The target is a peroxiredoxin from Saccharibacter.

Target sequence: MSVLMYDVGITLSDCSWERHHHAFTLACSFLALNRSVLIFAGGRSVLTLSEKMEGLDGALSDDLLKARQIPSLRELRDAIISLGGAFMACETGMKMAGLSSDDLMAGIRVRGMVSFLTEVGSHPIMTL

Starting nanobody, numbered sequentially along the chain: EVQLVESGGGLVQAGGSLRLSCVASGITSGLWFMAWYRQPPGNERDWVATIFMEAARYADSVKGRFTVSRDNAKNTLYLQMNSLEPEDTATYYCWDVSRKIWGQGTLVTVSS

This is the structural model for those sequences.
Amino acid sequence: MSVLMYDVGITLSDCSWERHHHAFTLACSFLALNRSVLIFAGGRSVLTLSEKMEGLDGALSDDLLKARQIPSLRELRDAIISLGGAFMACETGMKMAGLSSDDLMAGIRVRGMVSFLTEVGSHPIMTL
Amino acid sequence: EVQLVESGGGLVQAGGSLRLSCVASGITSGLWFMAWYRQPPGNERDWVATIFMEAARYADSVKGRFTVSRDNAKNTLYLQMNSLEPEDTATYYCWDVSRKIWGQGTLVTVSS
Repeated sequence: MSVLMYDVGITLSDCSWERHHHAFTLACSFLALNRSVLIFAGGRSVLTLSEKMEGLDGALSDDLLKARQIPSLRELRDAIISLGGAFMACETGMKMAGLSSDDLMAGIRVRGMVSFLTEVGSHPIMTL
Repeated sequence: EVQLVESGGGLVQAGGSLRLSCVASGITSGLWFMAWYRQPPGNERDWVATIFMEAARYADSVKGRFTVSRDNAKNTLYLQMNSLEPEDTATYYCWDVSRKIWGQGTLVTVSS
């Protein structure tokens, strides 16, 4: 039985806070439309999947986000998981960022690009 | 300090409906990331539904029967429960996921 796991794949490969904020908002929006989403964090994008979520470029402060009623990147990440979305951390990205599996939030799989492609199948993939 | 107070619980016959409310006080921003849980008598808390902005997800046991919604102008989270079954009997809690705050709970009893 061929089971399609995810309706859309999203790949990222840098540590830009703003790009991730936009990409995670997009993922939440797919989930709001009942479309499953798998996010592949390549390169230093794996930093967004760490427990500390540190080292991102251009982060807006939590105080500013709260004052302007903007969800934090951590809130968006947690919401994606709570709404049934999923993340994969790139094995090579972990090496680039100097992360071990112990640095990641619980339940994150460390895989290569082929695993990501397999779980999205023929469905759309977006690179941000 | 943010506090959550649930209301709307009570006794209802199987097949009936209830709407639970969870009112937040002390809040300076919206209720963006909220959930409902329930604790059946003698059991652990079970996840019921999560809402984030426009998106909601439901436990399989309540899909199609329960609807979560919110009114940020009133700082209130709702759970509309339809087609209630005796197995839905539980204390229902709202959970603010971002702030990690539980409400006090409201008891729902569904009689056969």

All structures and changes in binding described here were predicted by computer, and none was confirmed by measurement.

The first trial changed the binder's CDR1, W to S at position 32 and F to R at position 33, and was a likely setback. W32 had rested against the target's Q69, and F33 against its D78, A79 and S82. With both rings gone, no reliable binding pose emerged, though the loss could not be assigned to either edit.

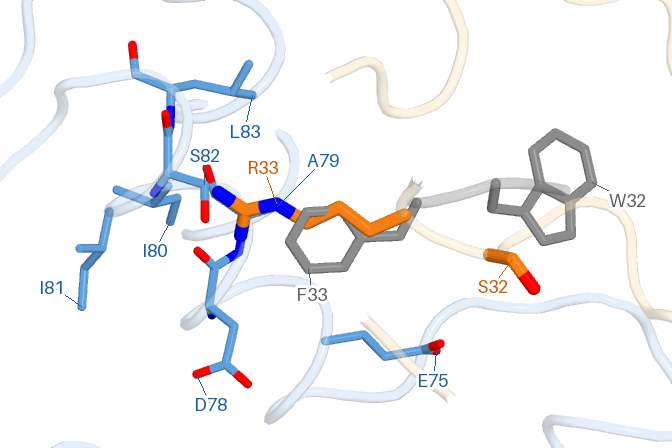
W32S and F33R laid onto the earlier pose near target residues E75 and D78 to L83, with old side chains gray, new ones orange and the target's residues blue. The close-ups each come from a single predicted structure, whose polar contacts are dashed; the text counts only contacts that most of the models share.

Next came A to W at position 56 in CDR2, which was predicted to bind about as well as the running best. Like alanine, tryptophan only grazed the target's L83, so its bulk apparently found little use. The binder's R57 gained a hydrogen bond to the backbone of target S82, but the edit was not kept.

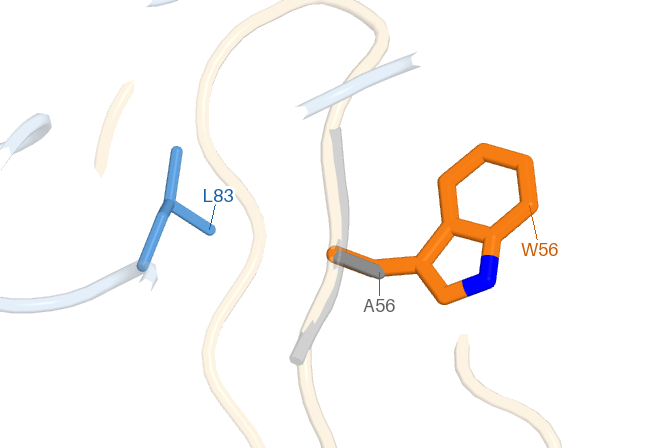
A56W beside the target's L83.

Changing F to Q at position 33 gave a predicted loss of affinity. The phenyl ring had covered the target's D78, A79 and S82, and with glutamine the binder had no dependable pose. A flexible, polar side chain probably made a poor substitute for a flat face against this helix.

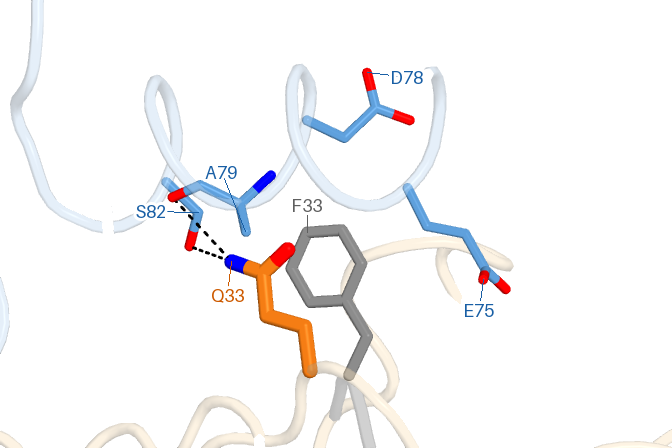
F33Q with target residues E75, D78, A79 and S82.

A variant with S to L at position 29 and S to Y at position 98 lost to the running best on predicted affinity. The binder's S29 had only brushed target Q69, while S98 in CDR3 had hydrogen-bonded to target E75. The pose became uncertain, perhaps because tyrosine could not make that short-range bond, although leucine may have contributed.

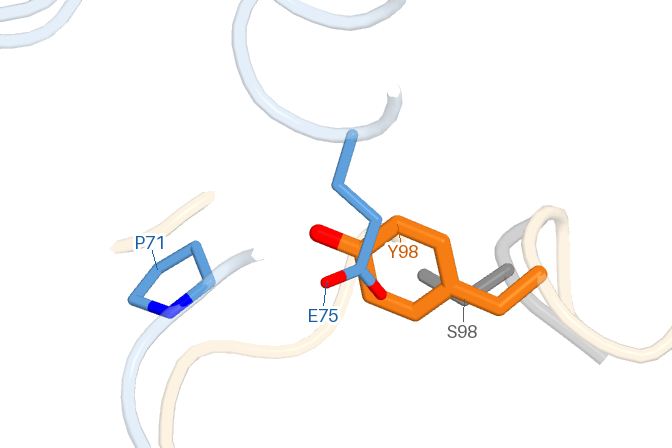
S98Y laid onto the earlier pose near the target's P71 and E75.

The edit Y to F at position 58 was likely beneficial for binding, and it became part of the running best. Neither residue made steady contact with the target. Elsewhere, the binder's T50 now packed against target S82, and R57 hydrogen-bonded to that residue's backbone. Removing the hydroxyl may have helped indirectly, by letting CDR2 settle differently.

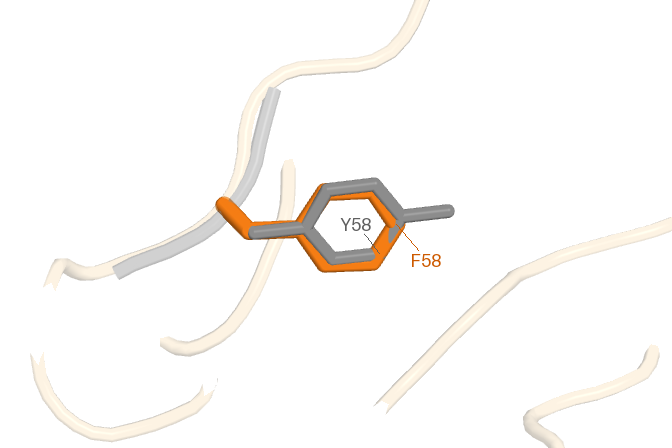
Y58F, with no target residue close enough to draw.

Two edits followed, S to D at position 29 and S to G at position 98, and predicted binding declined steeply. The binder had touched target Q69 lightly through S29 and bonded to target E75 through S98, but now it could not be placed reliably. Glycine has no hydroxyl to offer E75, and aspartate added a negative charge, so either could have mattered.

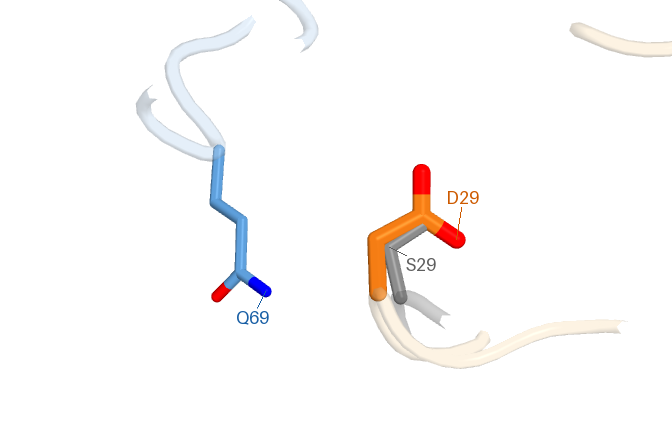
S29D laid onto the earlier pose beside the target's Q69.

Combining W to V at position 32 with R to Q at position 57 was likely a large setback. In the running best, W32 lay across the target's Q69, I70, P71 and E75 and hydrogen-bonded to E75. R57 bonded to the backbone of target S82 and packed against L83 and G84. The shorter replacements probably lacked the reach for these contacts, and no convincing pose remained.

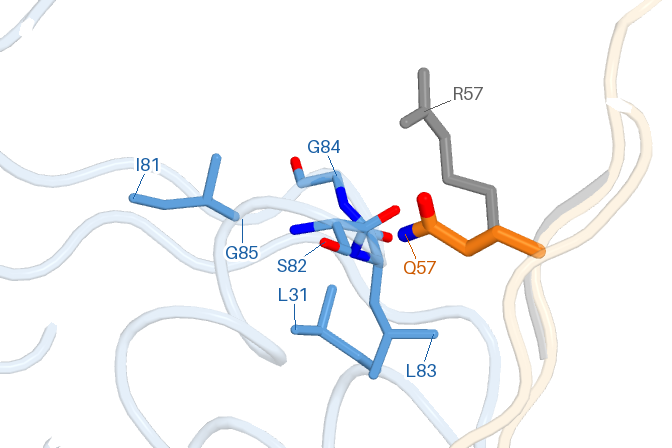
R57Q laid onto the earlier pose near the target's L31 and I81 to G85.

With A to S at position 56, the binder was likely tighter than the running best, and the edit was carried forward. Serine skimmed the target's L83 just as alanine had. The visible change was at the binder's T50, which traded packing against target S82 for a hydrogen bond to it, suggesting an indirect benefit.

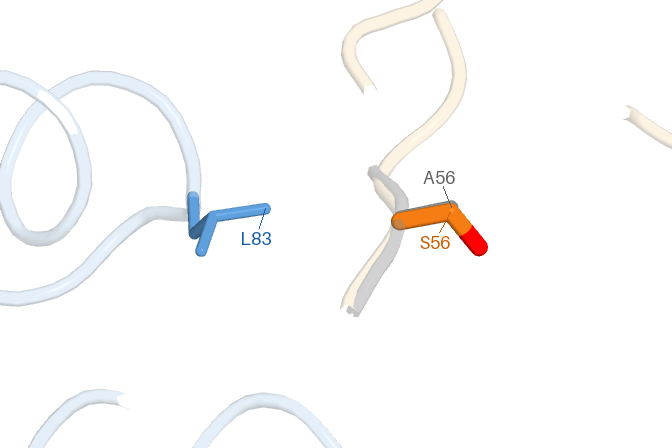
A56S beside the target's L83.

Changing M to R at position 53 in CDR2 brought a predicted drop in affinity. Methionine had packed against the target's P71, whereas arginine lay against its T25 in a different binding pose. Trading a nonpolar side chain for a charged one may have unsettled the original arrangement.

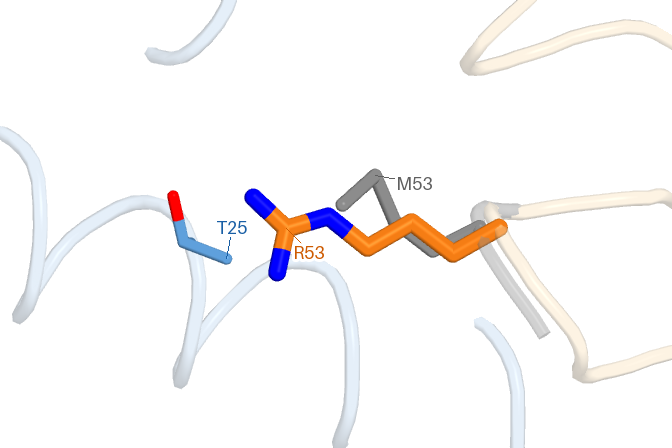
M53R near the target's T25, with the old binder laid onto the new pose.

The next variant paired G to S at position 30 with M to R at position 53, and it beat the running best on predicted affinity. Both edits were kept. Glycine had made no steady contact, while serine lightly touched target Q69. Arginine now packed against target P71 as methionine had, and the binder's T50 went from bonding with target S82 back to packing against it. Since arginine alone had fared worse, S30 appeared to make the difference, perhaps by steadying CDR1. Whether serine would have helped alone was untested.

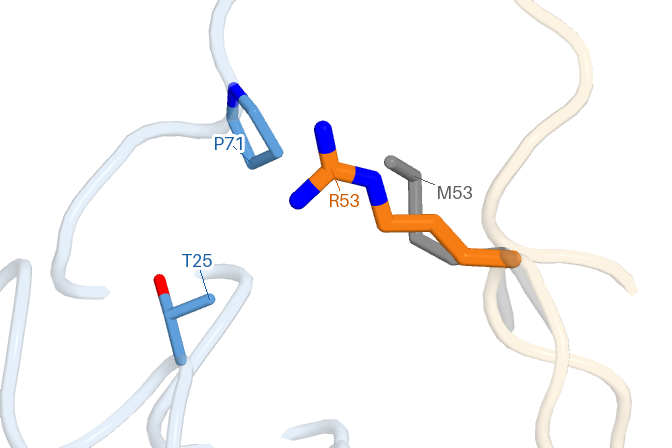
M53R with the target's T25 and P71.

Together, S to Y at position 29 and F to L at position 52 were likely very detrimental to binding. The binder's S29 had been marginal at target Q69, but F52 had nestled among the target's C28, P71, L76 and A79. The variant had no trustworthy pose. Leucine may have underfilled that hydrophobic patch, though the added tyrosine could also have been responsible.

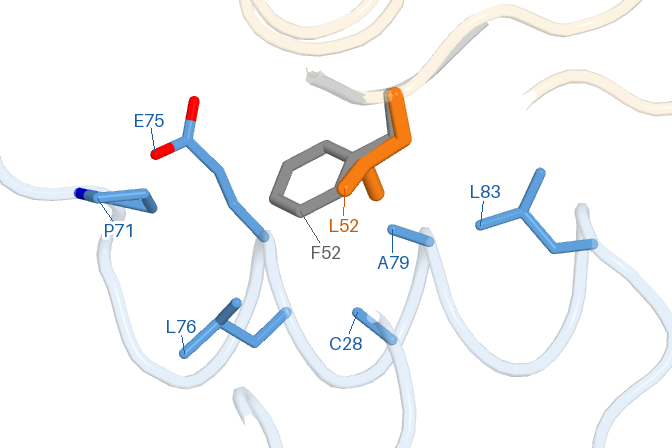
F52L laid onto the earlier pose among the target's C28, P71, E75, L76, A79 and L83.

Another trial changed E to F at position 54 and A to Y at position 55, with no real change in predicted binding, and neither edit was kept. Phenylalanine lost glutamate's slight contact with target A32. Alanine had packed against the target's A32 and L83, while tyrosine met its A32 and L33 in a different pose. The extra bulk seemed to relocate the binder without improving the fit.

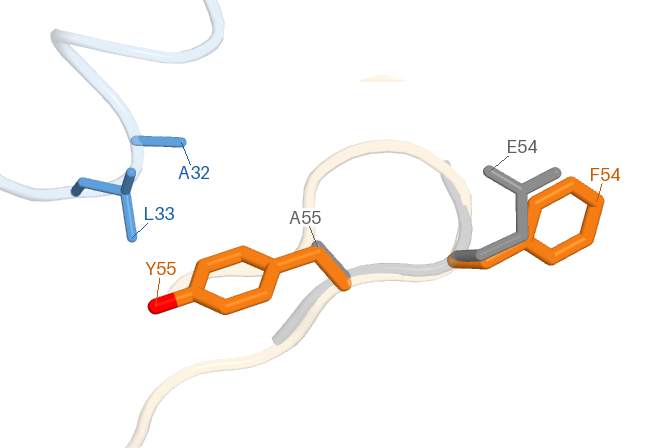
E54F and A55Y near the target's A32 and L33, with the old binder laid onto the new pose.

Pairing F to W at position 33 with S to H at position 56 was likely a major setback. F33 had packed against the target's D78 and A79, with S56 just reaching its L83, and the variant could not be docked convincingly. Position 56 had earlier tolerated tryptophan, which hinted that the larger ring at 33 was the problem, without proving it.

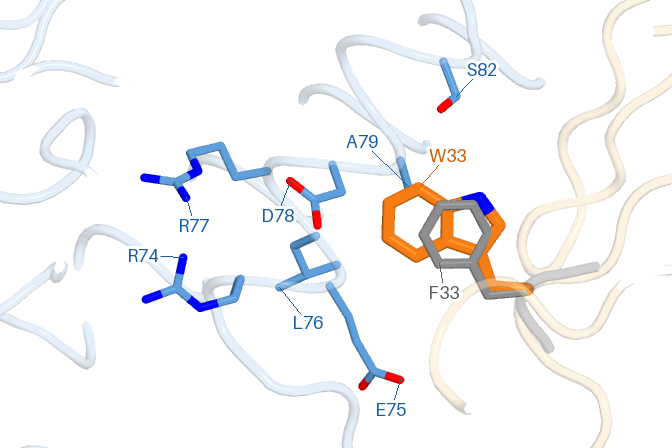
F33W laid onto the earlier pose near the target's R74 to A79 and S82.

With F to K at position 33 and S to Y at position 56, the binder was likely far looser than the running best. The same contacts were at stake, and again no reliable pose formed. Lysine might seem a natural partner for target D78, but every variant lacking F33 had fared worse, suggesting that the ring's shape mattered more than a possible charge pair.

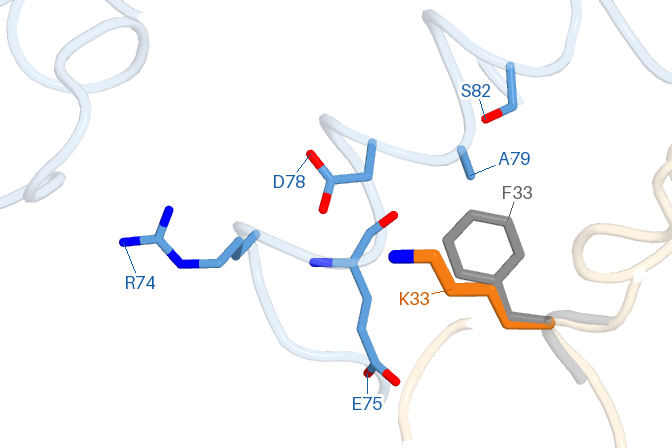
F33K laid onto the earlier pose near the target's R74, E75, D78, A79 and S82.

Two CDR3 edits, V to A at position 97 and R to N at position 99, gave a predicted gain in affinity and were carried forward. Neither position held a steady target contact before or after. The binder's T50, however, gained a hydrogen bond to target S82 and packing against L83. The benefit was presumably indirect, and neither edit could be credited alone.

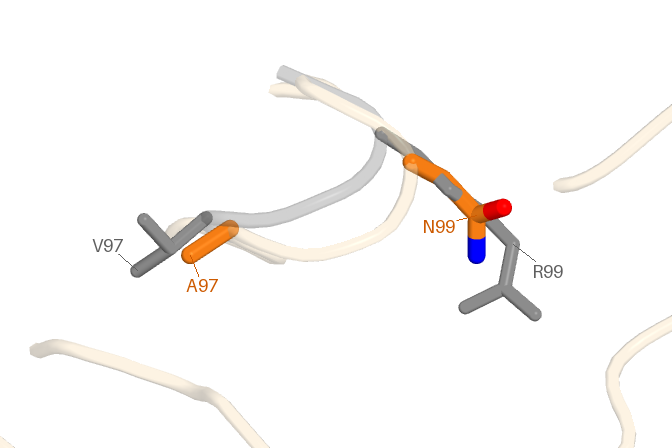
V97A and R99N, with no target residue close enough to draw.

The variant with R to T at position 53 lost heavily to the running best on predicted affinity. By then arginine only grazed the target's P71, yet threonine left the pose unresolved. So light a contact did not explain so large a loss.

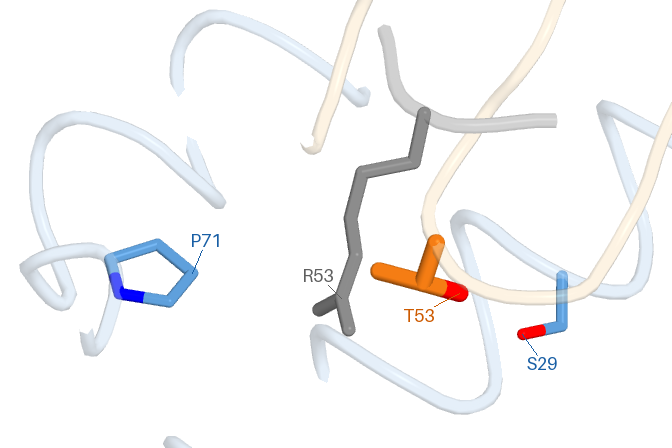
R53T with the target's S29 and P71.

Changing F to M at position 52 and E to M at position 54 was likely very harmful to binding. F52 had contacted the target's C28, P71, L76 and A79, while E54 had only brushed its A32, and the variant had no settled pose. Flexible methionine may have filled the patch less well than a rigid ring, although the edits were not separated.

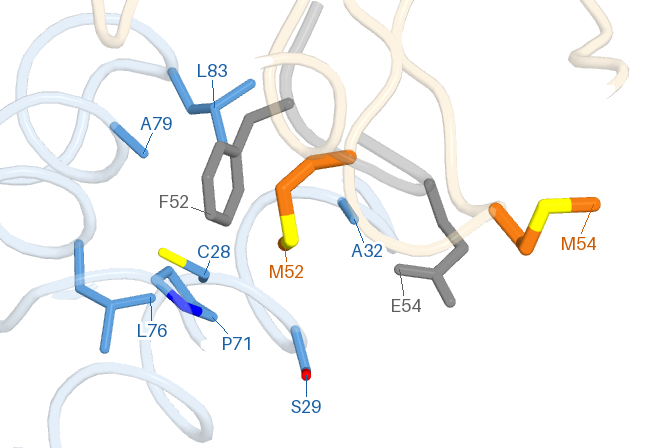
F52M and E54M with the target's C28, S29, A32, P71, L76, A79 and L83.

Another edit replaced R with D at position 53, and predicted binding fell sharply. Arginine's light touch on target P71 gave way to an uncertain pose. Aspartate both shortened the side chain and reversed its charge, though the threonine result showed that a negative charge was not required for such a decline.

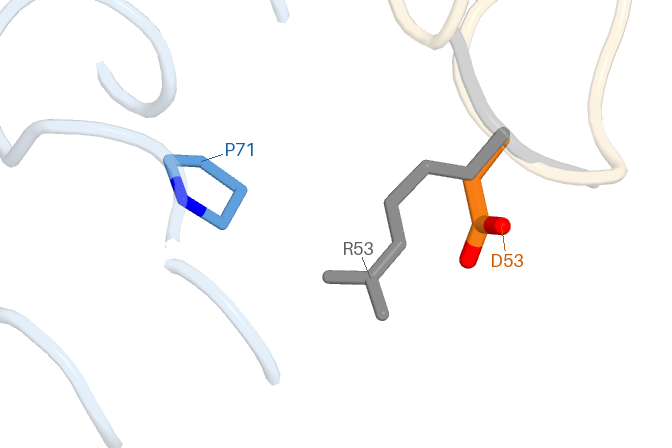
R53D laid onto the earlier pose beside the target's P71.

The edit R to G at position 53 was likely a large setback. With no side chain to reach target P71, the binder had no credible pose. Methionine and arginine had both supported binding in the models, while threonine, aspartate and glycine had not, so length may have been what this position needed.

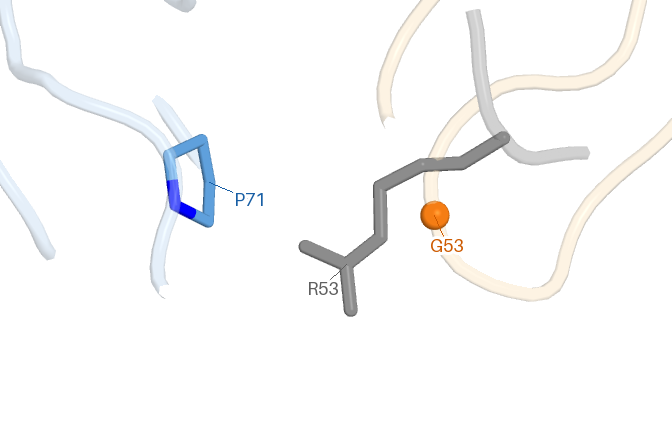
R53G beside the target's P71.

The best design overall came from the trial at positions 97 and 99, and it was predicted to bind far better than the start, with a confidently modelled interface. It carried G to S at 30, M to R at 53, A to S at 56, Y to F at 58, V to A at 97 and R to N at 99.

Final sequence: EVQLVESGGGLVQAGGSLRLSCVASGITSSLWFMAWYRQPPGNERDWVATIFREASRFADSVKGRFTVSRDNAKNTLYLQMNSLEPEDTATYYCWDASNKIWGQGTLVTVSS

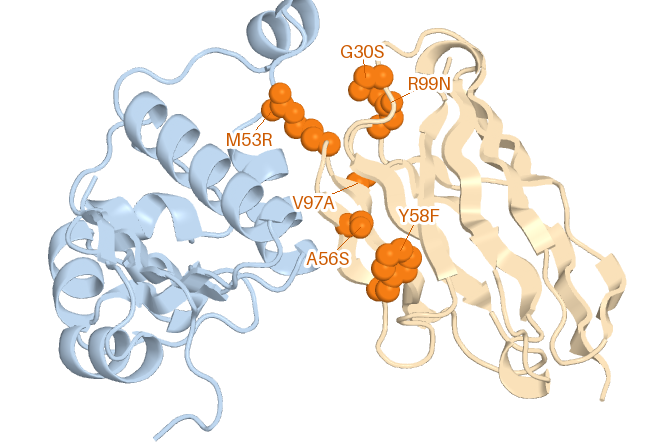
The whole final complex, with the target pale blue, the binder pale orange and side chains that differ from the start as orange spheres.

For this target, the predictions favored an aromatic core on the binder: W32 against target Q69 to P71, F33 against D78 and A79, and F52 among C28, P71, L76 and A79. Around it they favored small hydroxyl side chains, with T50 bonding to target S82 and S98 to target E75. The binder's A55 fitted against target A32 and L83, while its long R57 reached the S82 backbone, L83 and G84. Position 53 appeared to need a long side chain, with arginine favored only alongside S30.

The predicted gains came from edits at the rim of the interface or outside it, and extra bulk at 54 to 56 brought none. The predictions argued against short residues at 53 and against replacing F33. They also discouraged replacing W32, F52, R57 or S98, although those were only ever changed in paired edits.